Engineer: Our target is a bacterial HxlR-type helix-turn-helix domain protein, and the binder is a nanobody.

Target sequence: MLIITMLGDGPRRFNELKRMVNGVSQRMLTLSLRGLERDGLITRTVTPSTPPRVDYELTELGRSLLGTVSALSAWALENQGEIQKARTAFDASVQ

Starting nanobody: QVQLVETGGGLVQAGGSLRLSCATSGFTLDDYVNGWYRQAPGKERELVASILLDDDIVYADSVKGRFTISRDNAKNTISLEMNSLKPDDTAVYYCNIYDLGNDRDLNWGQGTQVTVSS

Computed backbone of the complex, before any changes:
Amino acid sequence: MLIITMLGDGPRRFNELKRMVNGVSQRMLTLSLRGLERDGLITRTVTPSTPPRVDYELTELGRSLLGTVSALSAWALENQGEIQKARTAFDASVQ
Amino acid sequence: QVQLVETGGGLVQAGGSLRLSCATSGFTLDDYVNGWYRQAPGKERELVASILLDDDIVYADSVKGRFTISRDNAKNTISLEMNSLKPDDTAVYYCNIYDLGNDRDLNWGQGTQVTVSS
Repeated sequence: MLIITMLGDGPRRFNELKRMVNGVSQRMLTLSLRGLERDGLITRTVTPSTPPRVDYELTELGRSLLGTVSALSAWALENQGEIQKARTAFDASVQ
Repeated sequence: QVQLVETGGGLVQAGGSLRLSCATSGFTLDDYVNGWYRQAPGKERELVASILLDDDIVYADSVKGRFTISRDNAKNTISLEMNSLKPDDTAVYYCNIYDLGNDRDLNWGQGTQVTVSS
């Protein structure tokens, strides 16, 4: 889901995505991107430059999901204060 | 410390074959982009072949169909099988490990000379 949002403004190189998803390994990012490609949500373009360049972009299907992901993110932001209050109350009540 | 040692270069007649080997140490090969590059006198270093993080393989157009790159993770070795060699393939060949996520070279080998005579 996070990767879909990061591609919302257009194509991104692998190293750009790596910086944006702080703390993830190159292998974990590669596996996630491979899964999204397999599901038809992104495309990968490899340019045989020196060194090779790898770019990712949303497909039309991937872009259609962007709205849903964005709406979910907006809901989470609007409600994070209430969620935090509930978590705090829960954590205080668990003995 | 990352270390890379190329072997297998030499003099060969046009149409012949060579197999280059790059012995590596100090890291896990499949976490990085692995590649072979070459530099002819007076020219810039150019990509020959590369193995990407998802094991997809990229070749320069000039070598496609003639060269095969492979990796043996158990032996930490990157190989380049070169067939149907042409005089234009004459160059110093280097192996390279590239950190795609940080957009930087981890290391280069010292190079091995390949000379193809007519």

Where do they meet?

Analyst: The target's site combines a loop carrying P48, T50, P51 and P52, strand residues including R44 and V46, and helical residues including F14, N15, R19, Q26 and R34. The nanobody's framework meets the loop, CDR2 reaches the strands and helices, and CDR1 and CDR3 both hydrogen-bond to target Q26. Numbering is sequential along each chain, with no antibody scheme. All structures and binding effects here are computed, and none has been tested experimentally.

Engineer: Would swapping the starting nanobody for the L100E mutant improve our hit?

Analyst: Yes, a predicted improvement, so it becomes the working design. In CDR3, leucine rests against target F14 and V54, while glutamate keeps only F14. Binder L47 and D99 also lose hydrogen bonds to target T50 and Q26, and binder V58 leaves target P48. These losses don't explain the gain.

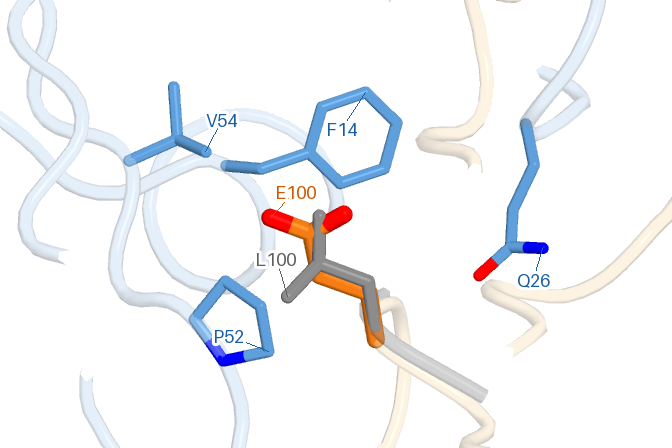
L100E, with the old side chain gray, the new one orange, and target F14, Q26, P52 and V54 blue. In every panel, a dashed line is a polar contact in that particular model; a bond that most other predictions lack is treated as absent in the text.

Engineer: True or false: compared with the working design, D54T+Y98R+G101E changes binding very little.

Analyst: False; predicted binding deteriorates, and the mutant has no reliable placement. Beforehand, D54 in CDR2 forms a salt bridge with target R44, while in CDR3, Y98 lies against target P51 and G101 makes a backbone hydrogen bond to target Q26. Threonine cannot keep that salt bridge, but any of the edits could be responsible.

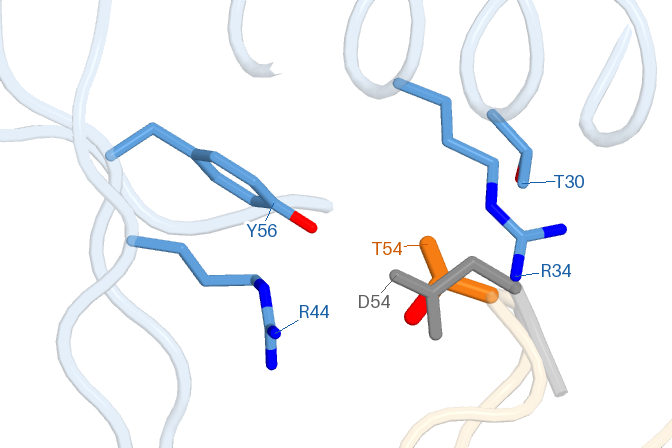
D54T with target T30, R34, R44 and Y56.

Engineer: Does the D55V mutant retain less affinity than the working design?

Analyst: Yes, it is expected to retain less, and its position on the target becomes uncertain. D55 in CDR2 has no stable target contact, so the cause may be indirect, perhaps altered loop shape or less negative charge near the target's arginines.

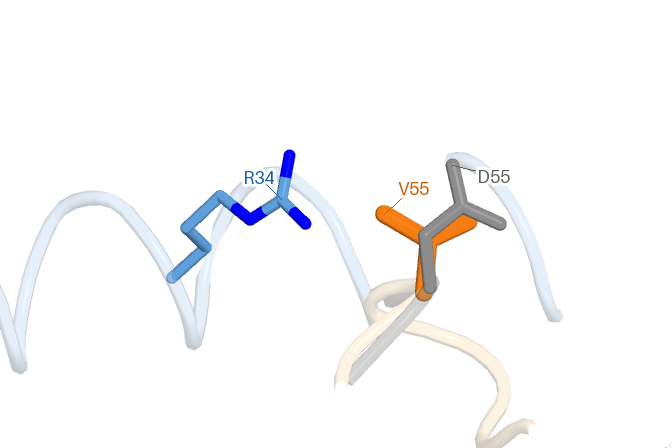
D55V, laid onto the working design's pose, with target R34.

Engineer: Gain, loss or no change from L53I+D99N+D103I?

Analyst: A predicted loss. In CDR2, residue 53 keeps target F14 but trades T30 for Q26. In CDR3, residue 99 goes from grazing target Q26 to hydrogen-bonding with target N15, and residue 103 exchanges its salt bridge to target R13 for nonpolar contact with target P51. Losing that charge pair may outweigh the new contacts, though no edit is isolated here.

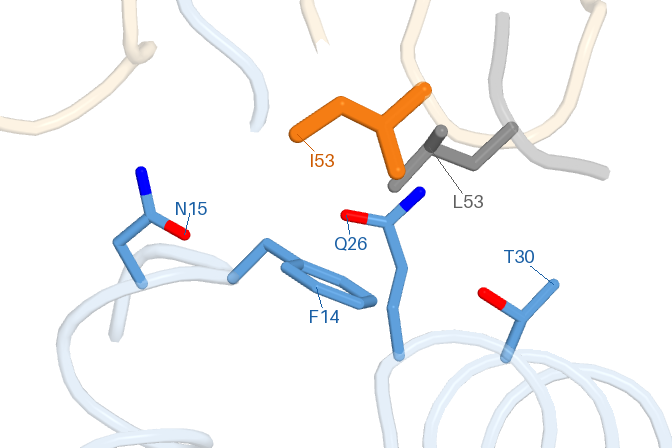
L53I with target F14, N15, Q26 and T30.

Engineer: If we swap in L52A, does the binder hold onto the target any differently?

Analyst: Yes, its modelled hold is far weaker, with no dependable docking. L52 in CDR2 nestles against target V46 and P52. Alanine's lone methyl group probably cannot reach across this hydrophobic patch.

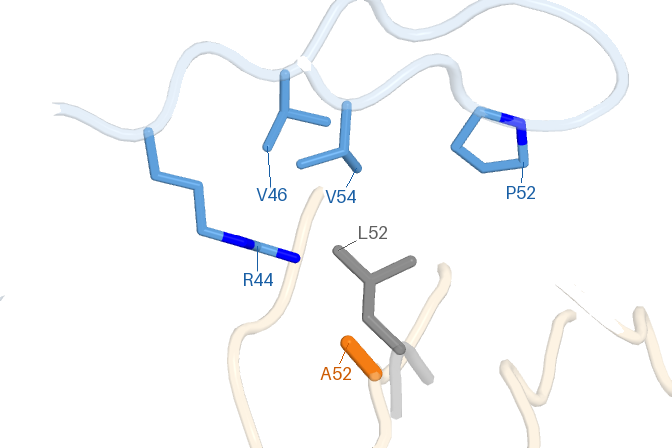
L52A with target R44, V46, P52 and V54.

Engineer: Assess whether the D103N mutant is likely to gain or lose affinity.

Analyst: It is predicted to lose affinity, and the complex becomes uncertain. Asparagine is about the size of aspartate but neutral, so it cannot keep CDR3's salt bridge to target R13. Together with the mutant containing D103I, this suggests that the charge matters in this design.

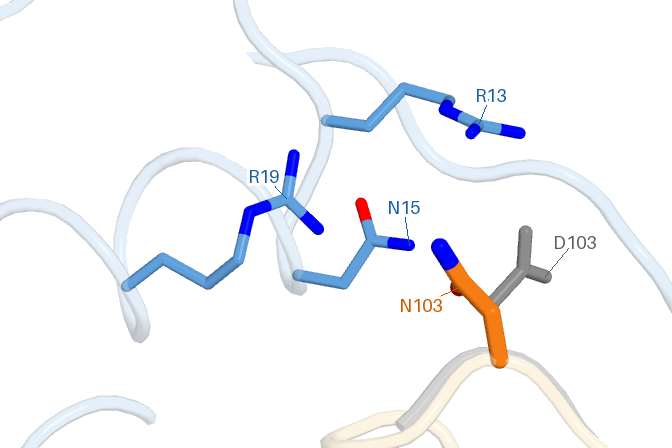
D103N, laid onto the working design's pose, with target R13, N15 and R19.

Engineer: Would moving to D30Y+L53Y+D54Q improve our hit?

Analyst: No, a computed setback, without a trustworthy binding geometry. D30 in CDR1 and D54 in CDR2 pair with target R27 and R44 respectively, and binder L53 touches target F14 and T30. Removing both acids or crowding in a tyrosine could hurt, but the effects can't be separated.

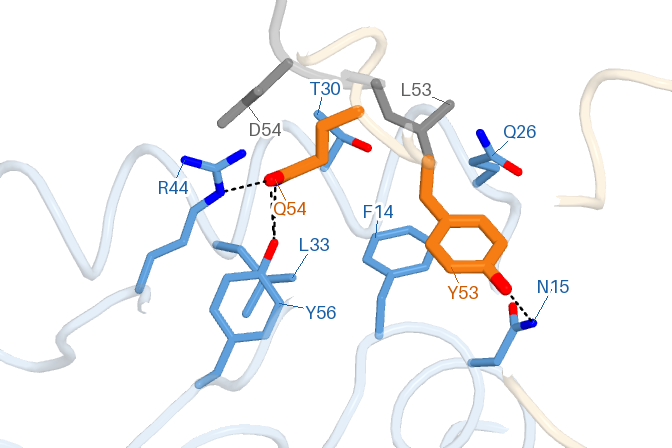
D54Q+L53Y with target residues including F14, T30, R44 and Y56.

Engineer: True or false: S50M changes binding very little.

Analyst: False; modelled binding worsens, and no clear pose emerges. The small S50 in CDR2 sits against target P52, where there may be too little room for methionine's longer chain.

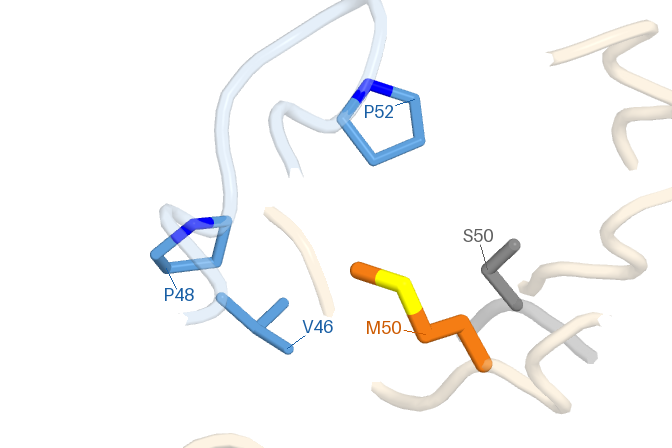
S50M with target V46, P48 and P52.

Engineer: Does the D54E mutant retain less affinity than the working design?

Analyst: No, it is predicted to hold more, and the working design becomes L100E+D54E. Glutamate keeps the salt bridge to target R44 and the backbone hydrogen bond to target R34, and now presses against both arginines, though the like-charged target E37 remains close. Elsewhere, binder L47 regains its bond to target T50, binder V58 and D103 meet target P48 and N15 respectively, and binder D56 loses its packing against target R44. An extra methylene plausibly improves reach while preserving the charge that threonine and glutamine lack.

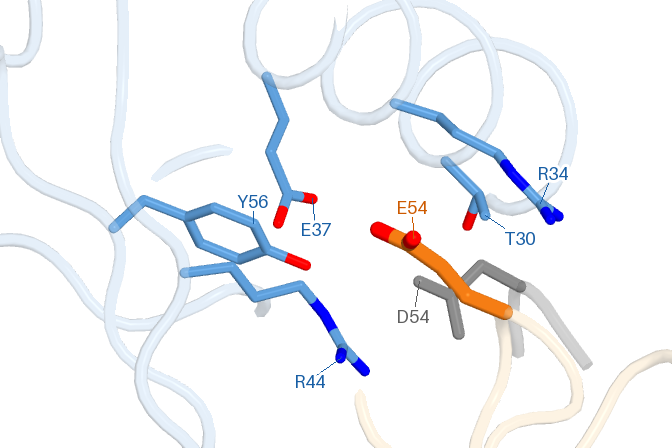
D54E with target T30, R34, E37, R44 and Y56.

Engineer: Gain, loss or no change from G101D?

Analyst: A loss in predicted affinity. This CDR3 position gives up its backbone hydrogen bond to target Q26 for a salt bridge to target R19, plus packing and a hydrogen bond with target N15. Binder D30 and L53 replace D31 in backbone bonding to target Q26, and binder E54 reaches target F14, but framework L47 loses its contacts with target P48 and T50. The rearrangement may cost more than the new charge pair returns.

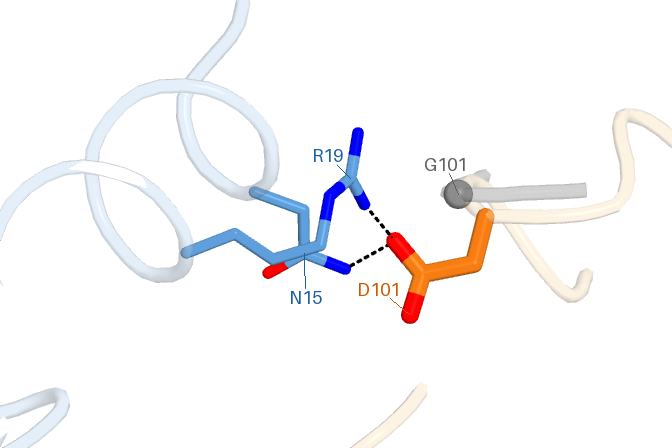
G101D with target N15 and R19, the old binder laid onto the new pose.

Engineer: With L52W swapped in, does the binder hold on any differently?

Analyst: Yes, it is expected to lose much of its hold, and it can't be placed with confidence. Tryptophan is hydrophobic but probably too bulky for leucine's place against target V46 and P52. Since alanine also fares badly, fit seems to matter here.

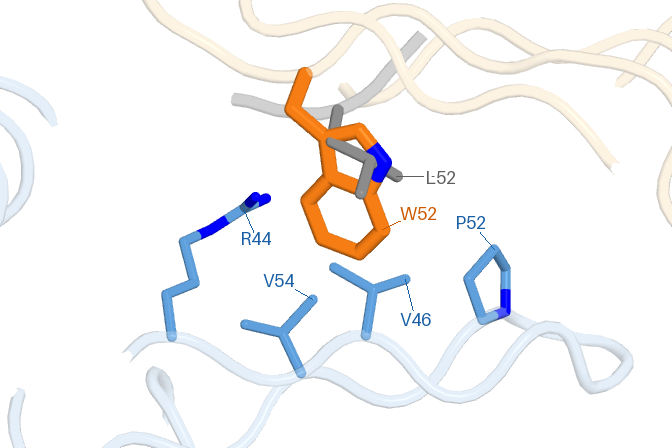
L52W with target R44, V46, P52 and V54.

Engineer: Assess whether L53I alone is likely to gain or lose affinity.

Analyst: A large loss is predicted, leaving no credible pose. Binder L53 now lies against target F14 and Q26, and isoleucine, branching nearer the backbone, may fit CDR2 poorly. It does reach both residues in the earlier triple mutant, also a loss, so its effect may depend on the surroundings.

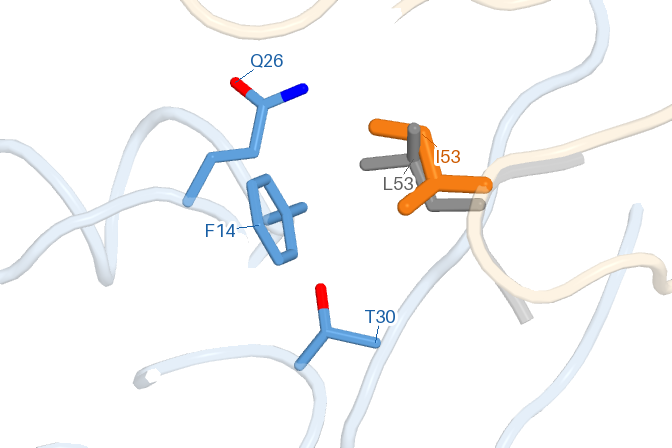
L53I with target F14, Q26 and T30.

Engineer: Would swapping the working design for S50P+E100D+G101I improve our hit?

Analyst: No, a large predicted setback, with the docking unresolved. Beforehand, binder S50 touches target P52, binder E100 touches target F14, and binder G101 makes its backbone bond to target Q26. Proline restricts the backbone, aspartate shortens the reach, and isoleucine adds bulk in place of flexible glycine. Any of these could contribute.

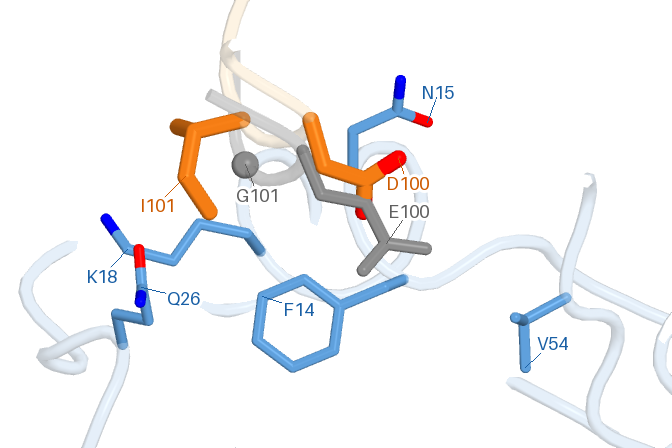
G101I+E100D with target F14, N15, K18, Q26 and V54.

Engineer: True or false: Y98H changes binding very little.

Analyst: False; predicted binding improves, and Y98H joins the working design. Either ring at this CDR3 position rests on target P51, so the contact changes lie elsewhere. Binder D30 and L53 take over from D31 in backbone bonding to target Q26, binder E54 gains packing with target F14 and loses it with R34, and binder L52 leaves target V46. The smaller ring may let the nanobody settle more favorably.

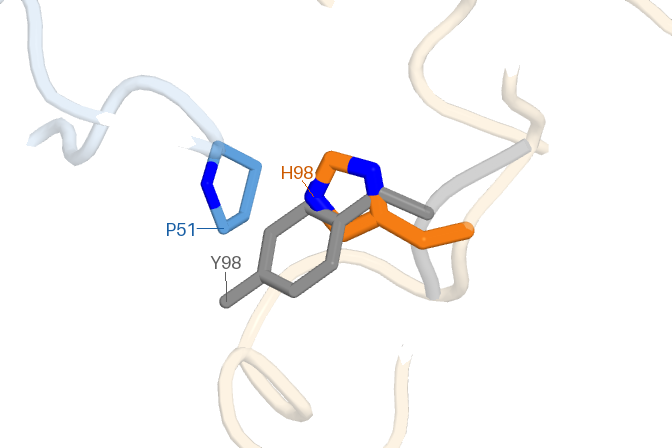
Y98H with target P51, the old binder laid onto the new pose.

Engineer: Does the D31N+V33F+G101D mutant retain less affinity than the working design?

Analyst: No, it is computed to hold more, and all three edits are kept. In CDR1, N31 only brushes target K18 and Q26, while F33 reaches target P52, where valine has no lasting contact. Binder D101 again engages target N15 and R19. Binder L52 recovers target V46, and binder E54 adds a salt bridge to target R34 and packing against R44. In exchange, binder L53 loses packing with target Q26, and binder E100 loses a salt bridge to target R13 and a backbone bond to N15.

G101D alone is a predicted loss in the earlier design, but here the glycine has already lost its bond to target Q26 and merely grazes target R13, so replacing it may cost less. The CDR1 edits could also supply the gain, so no single edit earns the credit.

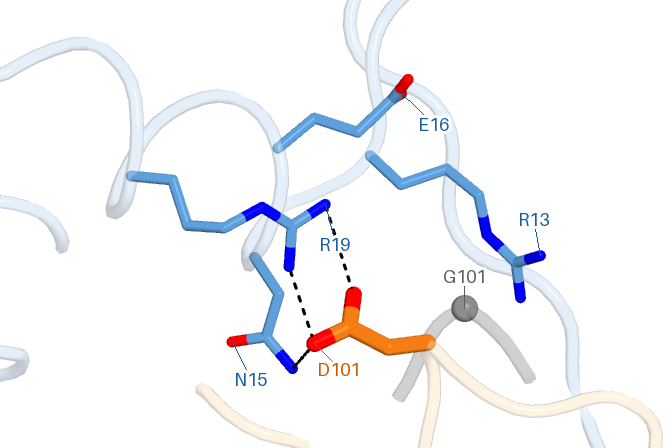
G101D with target R13, N15, E16 and R19.

Engineer: Gain, loss or no change from L52K?

Analyst: A large predicted loss, with no convincing complex. Lysine brings a positive charge to leucine's hydrophobic seat on target V46 and P52, where shedding its surrounding water is probably costly.

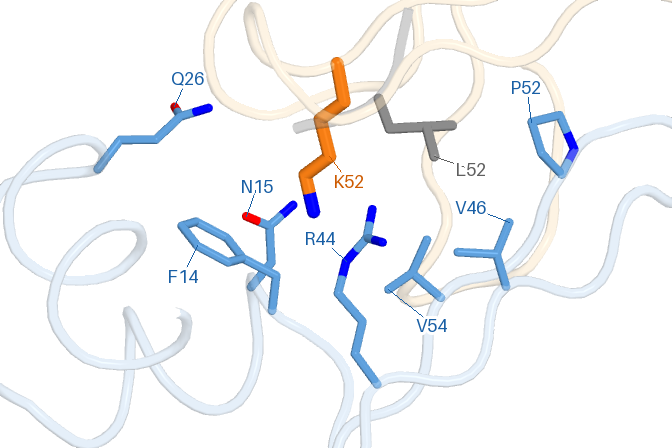
L52K with target residues including F14, R44, V46, P52 and V54.

Engineer: Which design comes out best overall?

Analyst: The one carrying D31N+V33F+D54E+Y98H+L100E+G101D, which is predicted to bind far better than the start and has a confidently modelled interface.

Final sequence: QVQLVETGGGLVQAGGSLRLSCATSGFTLDNYFNGWYRQAPGKERELVASILLEDDIVYADSVKGRFTISRDNAKNTISLEMNSLKPDDTAVYYCNIHDEDNDRDLNWGQGTQVTVSS

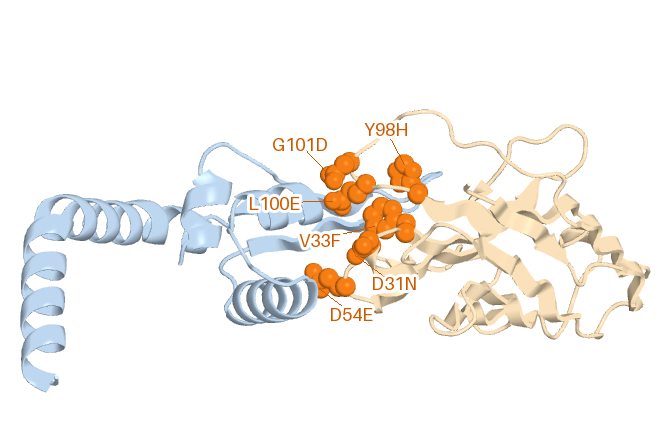
The final complex, with the target pale blue, the binder pale orange, and side chains that differ from the start as orange spheres.

Engineer: What does this target want from a binder?

Analyst: The predictions favor close packing around the target's proline-rich loop. Binder F33, L47, S50, L52 and V58 surround target P52, while binder Y37 and H98 meet target P51. Leucine is strongly preferred at binder 52 over a smaller, bulkier or charged side chain, and at binder 53, against target F14, even over isoleucine. Serine does better than methionine at binder 50, and histidine better than tyrosine at binder 98.

Around that core, they favor acids facing the target's arginines: binder E54 for target R34 and R44, binder D56 for target R44, and binder E100 beside target R13 and F14. Binder D101 pairs with target R19, but is favored only in combination with other edits. They argue against neutralizing binder D55 or D103, disturbing either of those CDR2 leucines, or assuming that a new salt bridge helps regardless of how the rest of the interface shifts.